The target was an OmpR/PhoB-type domain-containing protein from Enterobacterales.

Target sequence: MNSLDPRSVKYENEKLILKEKYLIMKDTDIMAKVSKNQKTLILCLMNDVIEKEKIIQNIWGKNPSGSKEKNYNQLVFQTRSLLVKQGFPSDLIMTIHRYGLCFNKFFLNINKKSYDGDEDGKYTPGADTQL

Starting binder: MTLRELLKLMIKYAESGEYDEEVIDELENMILELFENEDDEEDDEETADLWEYIGDIYFALLPRLMKRQ

Co-folded model of the target and the binder:
């Protein structure tokens, strides 16, 4: 996926909505106000634009003089940090080494009664469970 | 402090598991300072790798901290 397609750009997936300047986790009170560049980064990931150079092009354009690699590294760190501080999972956004960035597929593909499965998840098999 | 030195420090915390909010705050400050002071004569593949590892480890440390609180 090289760039955002205006006719098929999605601003929503199973867990997240990107509306105006806010990223919102569905069915929760968790939301974060994001900058223009942070919004574009998140929009890229929602639309499977995950390769670093393509993400950079969508945020800073095709003809930036000089390298944008430091700007990219800083943007990624600051976006992840912002989201964690607002209550999003620390692993919502993950690095694909030497390739790019992606959403955590486990978080987005919650098809298994997920973490509200109450029959087994909480007690480790050991029955000794709490802290 | 260099990126390599920071990465080694963070690996040490990840292996020991002995850290608190103060350590996390210090690590974040060190990361932010390196962004400000990093000159890149740049497109250095090693530097890119180091930042990716630093990010991975930093955000992996946070869930363990939250559990302990």
């Amino acid at each position: 996926m090289n760039s955002l397609d205006p006719r098929s750009v999605k601003y929503e997936n199973e867990k997240l909505i990107l509306k105006e300047k806010y990223l919102i986790m569905k069915d929760t009170d968790i939301m974060a106000k994001v900058s223009k560049n942070q919004k574009t980064l998140i929009l890229c990931l929602m639309n499977d634009v995950i390769e670093k150079e393509k993400i950079i092009q969508n945020i800073w354009g095709k003809n930036p003089s000089g390298s944008k690699e430091k700007n990219y590294n800083q943007l990624v760190f600051q976006t992840r940090s912002l989201l964690v501080k607002q209550g999003f999972p620390s692993d919502l956004i993950m690095t694909i080494h030497r390739y790019g960035l992606c959403f955590n597929k486990f978080f987005l593909n919650i098809n298994k009664k997920s973490y509200d499965g109450d029959e087994d998840g909480k007690y480790t098999p050991g029955a000794d469970t709490q802290l | 402090m260099t990126l390599r030195e920071l990465l080694k420090l963070m690996i040490k915390y990840a292996e020991s598991g002995e850290y608190d909010e103060e350590v996390i705050d210090e690590l974040e400050n060190m990361i932010l300072e390196l962004f400000e002071n990093e000159d890149d004569e740049e497109d250095d593949e090693e530097t890119a790798d180091l930042w990716e590892y630093i990010g991975d480890i930093y955000f992996a440390l946070l869930p363990r901290l939250m559990k302990r609180q």

Every structure and outcome here was predicted; none was measured.

## Round 1: Leu32, Ala48, Leu62

The binder edits were Leu32 to Met, Ala48 to Asn and Leu62 to Val. Leu32 had rested on target Phe77, Ala48 had grazed target Lys52 and Glu69, and Leu62 had met target Val84 and Ser90.

Set against the starting design, the variant was a stronger predicted binder and became the parent. In a shifted pose, Met32 reached target Gln78 as well as Phe77, while Asn48 lay against target Glu69 and hydrogen-bonded to Asn73. The longer, flexible methionine and the new amide plausibly outweighed the looser fit of Val62.

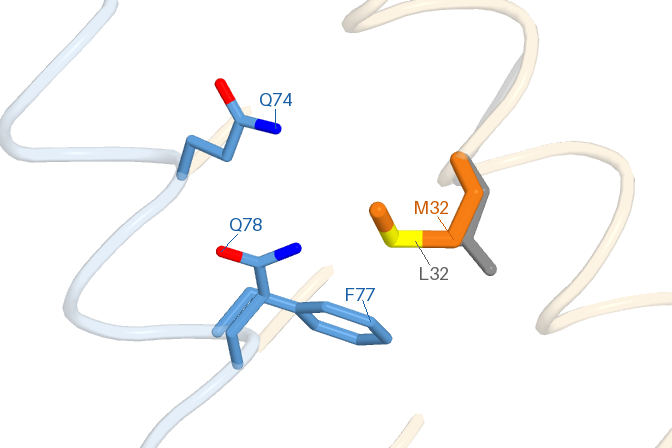
Binder Leu32 (gray) to Met (orange), with target Gln74, Phe77 and Gln78 in blue. Here and below, any dashes link polar atoms that lie close in one sampled model; only those that persist from model to model count as bonds in the text.

## Round 2: Glu28, Asp49, Glu52

Binder Glu28 went to Arg, Asp49 to Phe and Glu52 to Phe. These acids had formed salt bridges with target Lys85, Arg98 and Lys52, respectively.

As modeled, the edits appeared to impair binding severely and were discarded. Both phenylalanines found surfaces to lean on, but the original salt bridges vanished and Arg28 faced the like charge of target Lys85. Nonpolar contact apparently could not replace the polar pairings.

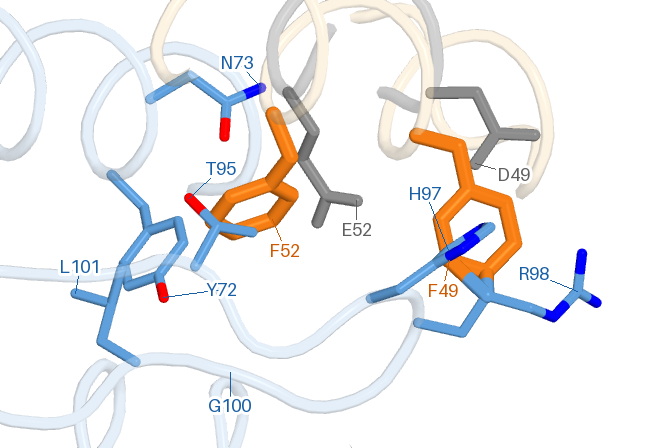
Glu52 to Phe and Asp49 to Phe, with target Tyr72, Thr95, His97 and Arg98.

## Round 3: Phe35, Asp56, Phe59

The edits were Phe35 to Thr, Asp56 to Ile and Phe59 to Tyr. Phe35 had covered target Asn73, Gln74 and Phe77; Asp56 had skimmed target Arg80 and Thr95; Phe59 had nestled among target Phe77, Arg80, Ser81 and Val84.

Introducing them sharply decreased predicted affinity, and the parent stayed. No reliable pose emerged, so contacts could not explain the loss.

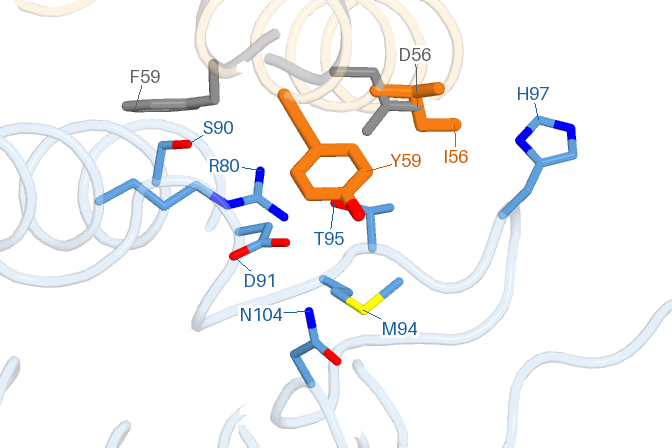
Phe59 to Tyr and Asp56 to Ile, with target Arg80, Ser90 and Thr95.

## Round 4: Ala14, Ile31, Phe59

Binder Ala14 went to Gly, Ile31 to Val and Phe59 to Ser. Ala14 had made no lasting contact, whereas the others had both touched target Phe77.

The edits probably impaired binding greatly and were dropped. The pose moved and Val31 still reached target Phe77, but Ser59 only brushed the surface that the ring had covered, making it the likeliest cause.

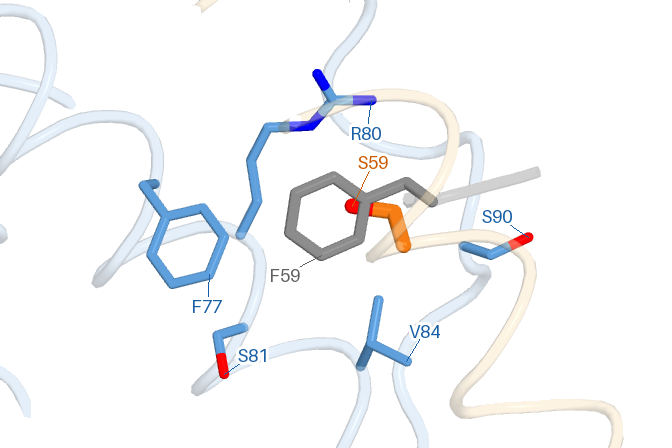
Phe59 to Ser, with target Phe77, Arg80, Ser81 and Val84.

## Round 5: Glu28, Phe35, Lys67

The edits were Glu28 to Asp, Phe35 to Leu and Lys67 to His. Their respective target partners had included Ser81 and Lys85, Asn73 and Phe77, and Gln86.

The variant was a weaker predicted binder than the parent, which was retained. Asp28 kept its salt bridge but lost the hydrogen bond to target Ser81, and His67 moved to target Gly87. Leu35 lay where the ring had, perhaps covering that surface less fully.

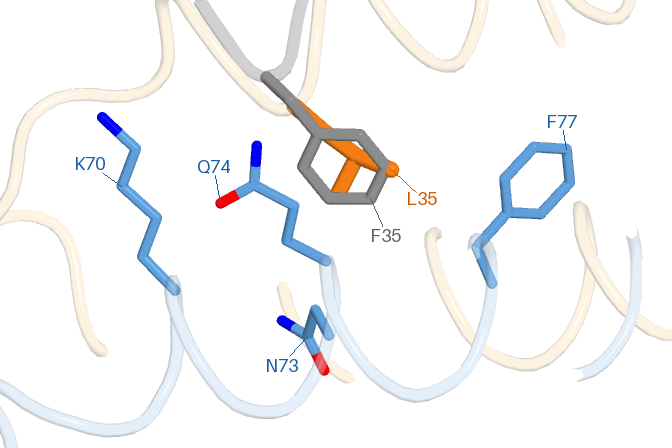
Phe35 to Leu, with target Asn73, Gln74 and Phe77.

## Round 6: Ala14, Asn48, Gly55

Binder Ala14 went to Ile, Asn48 to His and Gly55 to Gln. Ala14 had lacked a partner, Asn48 had engaged target Glu69 and Asn73, and Gly55 had grazed target Arg80.

The modeled combination appeared to impair binding and was set aside. His48 still bonded to target Asn73 but left Glu69, while Gln55 reached target Phe77 and the Asn73 backbone. The added bulk may have disturbed neighboring polar contacts.

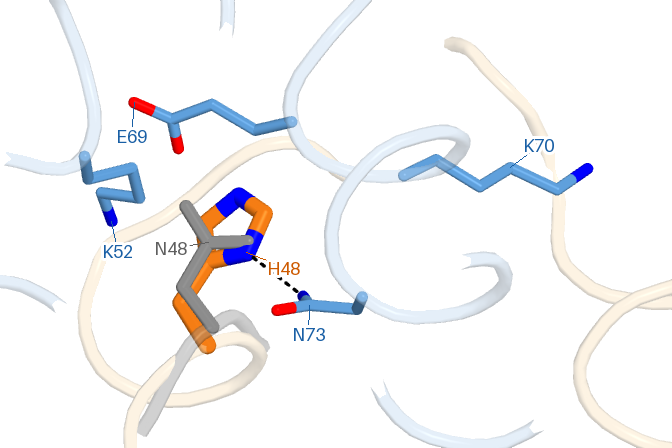
Asn48 to His, with target Glu69 and Asn73.

## Round 7: Glu45, Ile57, Phe59

The edits were Glu45 to Ala, Ile57 to Ser and Phe59 to Leu. Glu45 had brushed target Arg98, Ile57 had met target Leu131, and Phe59 had spanned the target helix from Phe77 to Val84.

Introducing them greatly decreased expected affinity, so the parent stood. The pose shifted, Ala45 and Ser57 held no contacts, and Leu59 retained only target Phe77 and Arg80. Hydrophobicity without the ring's reach seemed insufficient.

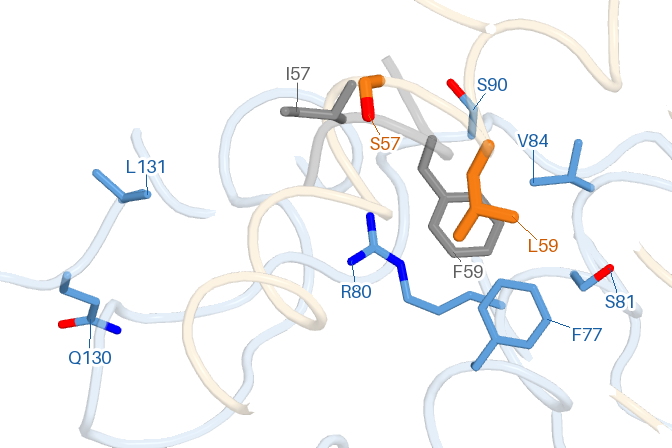
Phe59 to Leu and Ile57 to Ser, with target Phe77, Arg80, Val84 and Leu131.

## Round 8: Glu28, Phe35, Pro63

Binder Glu28 went to Ser, Phe35 to Tyr and Pro63 to Thr. The first two had flanked target Phe77, and Pro63 had skimmed target Ser90.

These edits probably impaired binding and were not kept. In an altered pose, Tyr35 hydrogen-bonded to the target Asn73 backbone and Thr63 to target Ser90, while Ser28 nearly lost touch. The new bonds may not have repaid the cost of taking hydroxyls out of water.

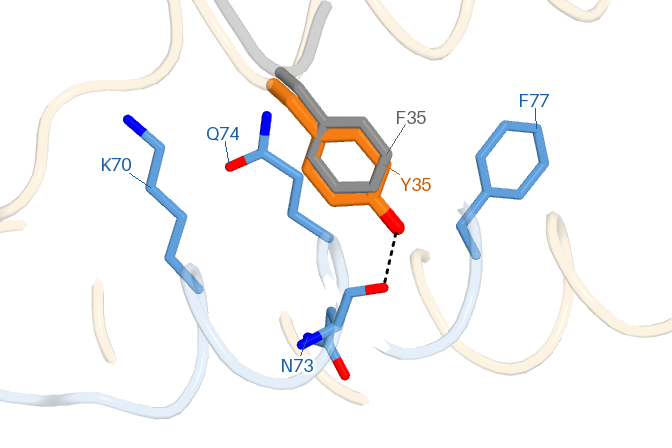
Phe35 to Tyr, with target Asn73, Gln74 and Phe77.

## Round 9: Glu28, Glu52, Ala60

The edits were Glu28 to Asp, Glu52 to Gln and Ala60 to Glu. Glu28 had engaged target Phe77, Ser81 and Lys85; Glu52 had engaged target Lys52, Thr95, His97 and Arg98; Ala60 had lacked a partner.

Against the parent, the variant was a far weaker predicted binder and was rejected. Asp28 scarcely reached the target, and Glu60 found no partner. Gln52 preserved its hydrogen bonds but lost target Thr95 and the salt bridge, suggesting that the charge mattered.

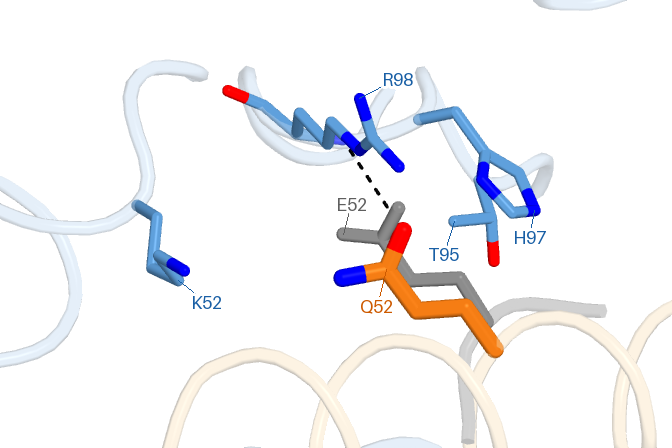
Glu52 to Gln, with target Lys52, Thr95, His97 and Arg98.

## Round 10: Phe59, Arg64, Lys67

Binder Phe59 went to Glu, Arg64 to Lys and Lys67 to Arg. Phe59 had adjoined target Phe77 and Val84, Lys67 had touched target Gln86, and Arg64 had been free.

In the model, binding appeared badly impaired, and the parent remained. Glu59 met target Arg80, Val84 and the Ser81 backbone but lost Phe77; the other new residues made no lasting contact. A carboxylate probably suited this partly nonpolar patch poorly.

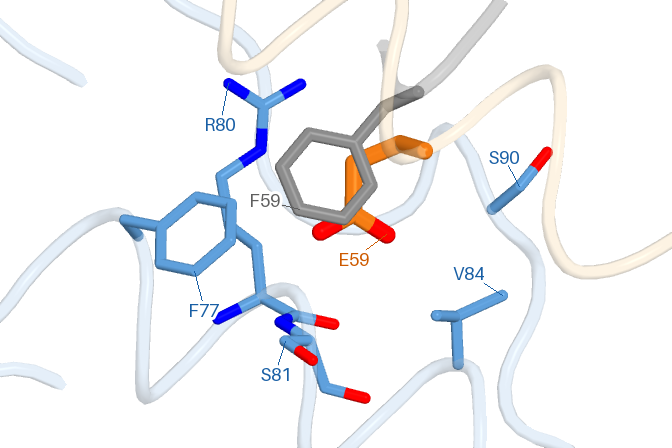
Phe59 to Glu, with target Phe77, Arg80, Ser81 and Val84.

## Round 11: Asp39, Glu41, Pro63

The edits were Asp39 to Pro, Glu41 to Asp and Pro63 to Phe. The first two lay in a binder loop without steady partners, while Pro63, in helix 3, had grazed target Ser90.

Introducing them increased predicted affinity, and this variant became the parent. Phe63 settled against target Asp91, and Pro39 and Asp41 lightly touched target Lys70 and Ser67, respectively. Binder Asp40 gained a salt bridge to target Lys70, although binder Glu52 lost its own. Broader packing or a stiffer loop could have been responsible.

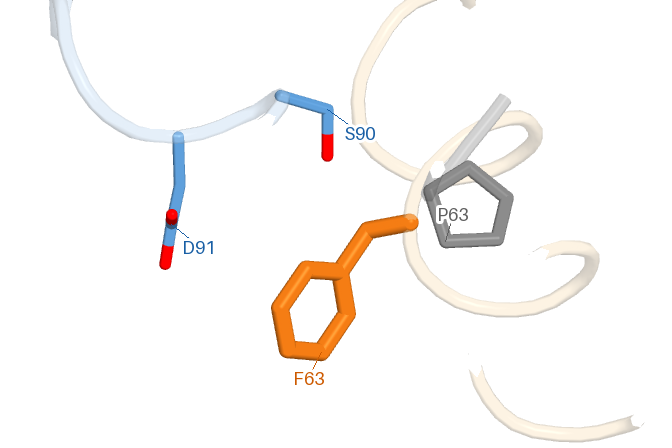
Pro63 to Phe, with target Ser90 and Asp91.

## Round 12: Pro39, Glu45, Tyr53

Binder Pro39 went to Ala, Glu45 to Ile and Tyr53 to Ser. The first two had brushed target Lys70 and Arg98, while Tyr53 had both leaned on and hydrogen-bonded to target His97.

The edits probably impaired binding and were discarded. Ala39 and Ile45 remained marginal, but Ser53 lost target His97, presumably being too short. Binder Phe63 also left target Asp91.

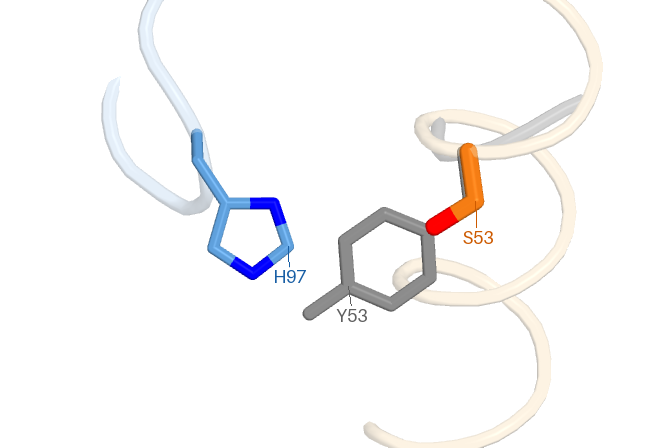
Tyr53 to Ser, with target His97.

## Round 13: Glu28, Asp43, Met66

The edits were Glu28 to Gln, Asp43 to Pro and Met66 to Ala. Glu28 had engaged target Phe77, Ser81 and Lys85; Asp43 had met target Ser67 and Glu69; Met66 had skimmed target Ser90.

The variant was predicted to be a roughly equivalent binder, so the parent stayed. Gln28 kept only target Phe77, Pro43 lay against target Glu69 and Lys70, and Ala66 was free. Either the polar contacts of Glu28 were dispensable, or new hydrogen bonds from binder Glu42 to target Ser67 and Lys68 may have compensated.

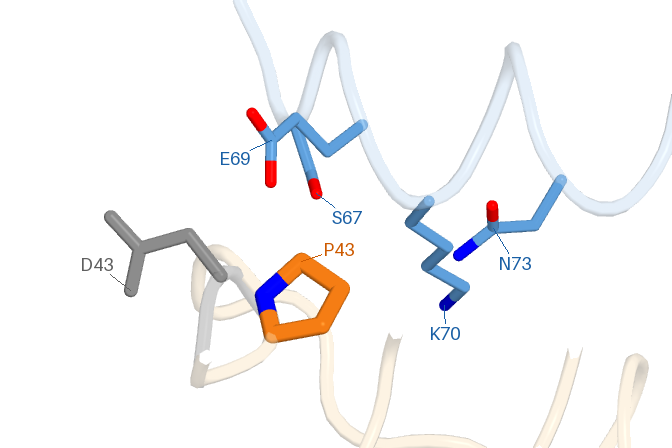
Asp43 to Pro, with target Ser67, Glu69 and Lys70.

## Round 14: Phe35, Glu52, Tyr53

Binder Phe35 went to Ala, Glu52 to Arg and Tyr53 to Phe. Phe35 had covered target Asn73, Gln74 and Phe77, and the others had hydrogen-bonded to target His97.

The modeled edits appeared to impair binding severely and were dropped. With no dependable pose, ring loss and charge reversal remained only plausible causes.

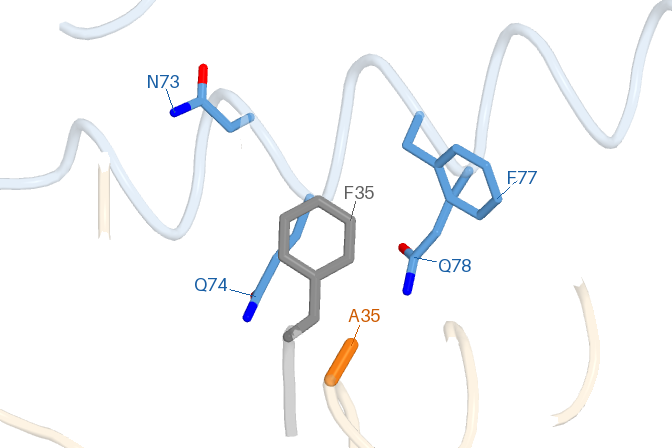
Phe35 to Ala, with target Asn73, Gln74 and Phe77.

## Round 15: Glu38, Tyr53, Arg64

The edits were Glu38 to Ile, Tyr53 to Glu and Arg64 to Met. Glu38 had lain along target Lys70, Tyr53 had held target His97, and Arg64 had lacked a partner.

Introducing them steeply decreased computed affinity, leaving the parent in place. Ile38 kept only its backbone hydrogen bond to target Lys70, and neither Glu53 nor Met64 held a contact. Lost ring and loop packing probably outweighed salt bridges gained elsewhere.

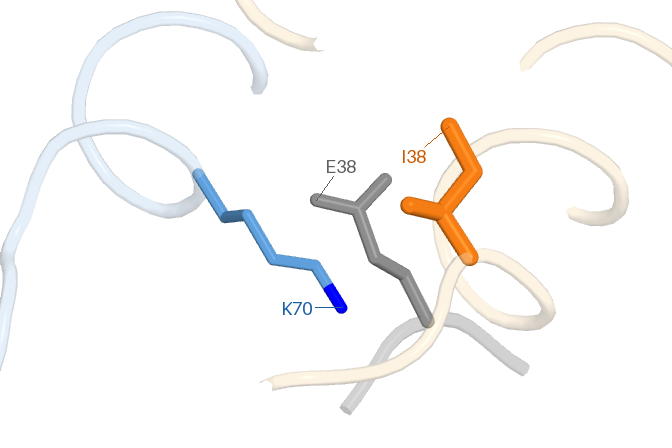
Glu38 to Ile, with target Lys70.

## Round 16: Glu38, Glu52, Tyr58

Binder Glu38 went to Ser, Glu52 to His and Tyr58 to Asn. Their respective target partners had included Lys70, His97 and Phe77.

The edits probably impaired binding greatly and were rejected. The binder could not be placed reliably, leaving the cause unresolved.

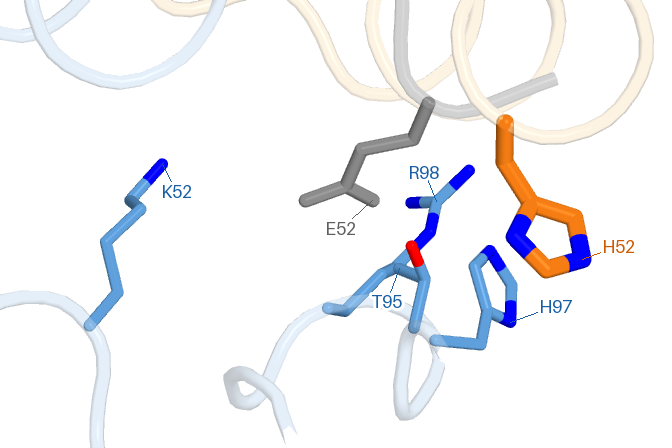
Glu52 to His, with target Thr95, His97 and Arg98.

## What the predictions favored

The best design came from round 11. It carried Leu32 to Met, Asp39 to Pro, Glu41 to Asp, Ala48 to Asn, Leu62 to Val and Pro63 to Phe, and had a confidently modeled interface and stronger predicted binding than the start.

Final binder: MTLRELLKLMIKYAESGEYDEEVIDELENMIMELFENEPDDEDDEETNDLWEYIGDIYFALVFRLMKRQ

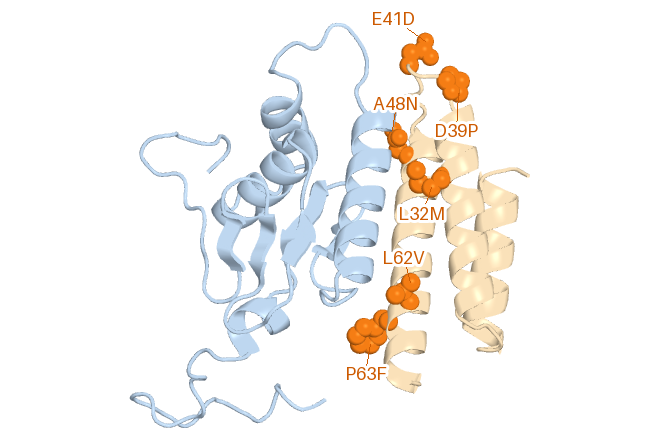
The final complex, with the target pale blue, the binder pale orange and the changed side chains as orange spheres.

Because edits came in groups, each residue's role was inferred. The predictions favored surrounding target Phe77 with hydrophobic and aromatic side chains: binder Ile31, Met32, Phe35, Tyr58 and Phe59. Every variant replacing either phenylalanine fared worse, even with leucine or tyrosine. Around target His97 and Arg98, they favored acids at binder positions 49 and 52 and tyrosine at 53. Gains accompanied methionine at 32, a small amide at 48, proline at 39 and an aromatic ring at 63, while position 28 accepted glutamine in one combination.

The changes to avoid were shrinking the central rings or making them polar, replacing binder Glu52, and trading established packing for extra hydrogen bonds or salt bridges.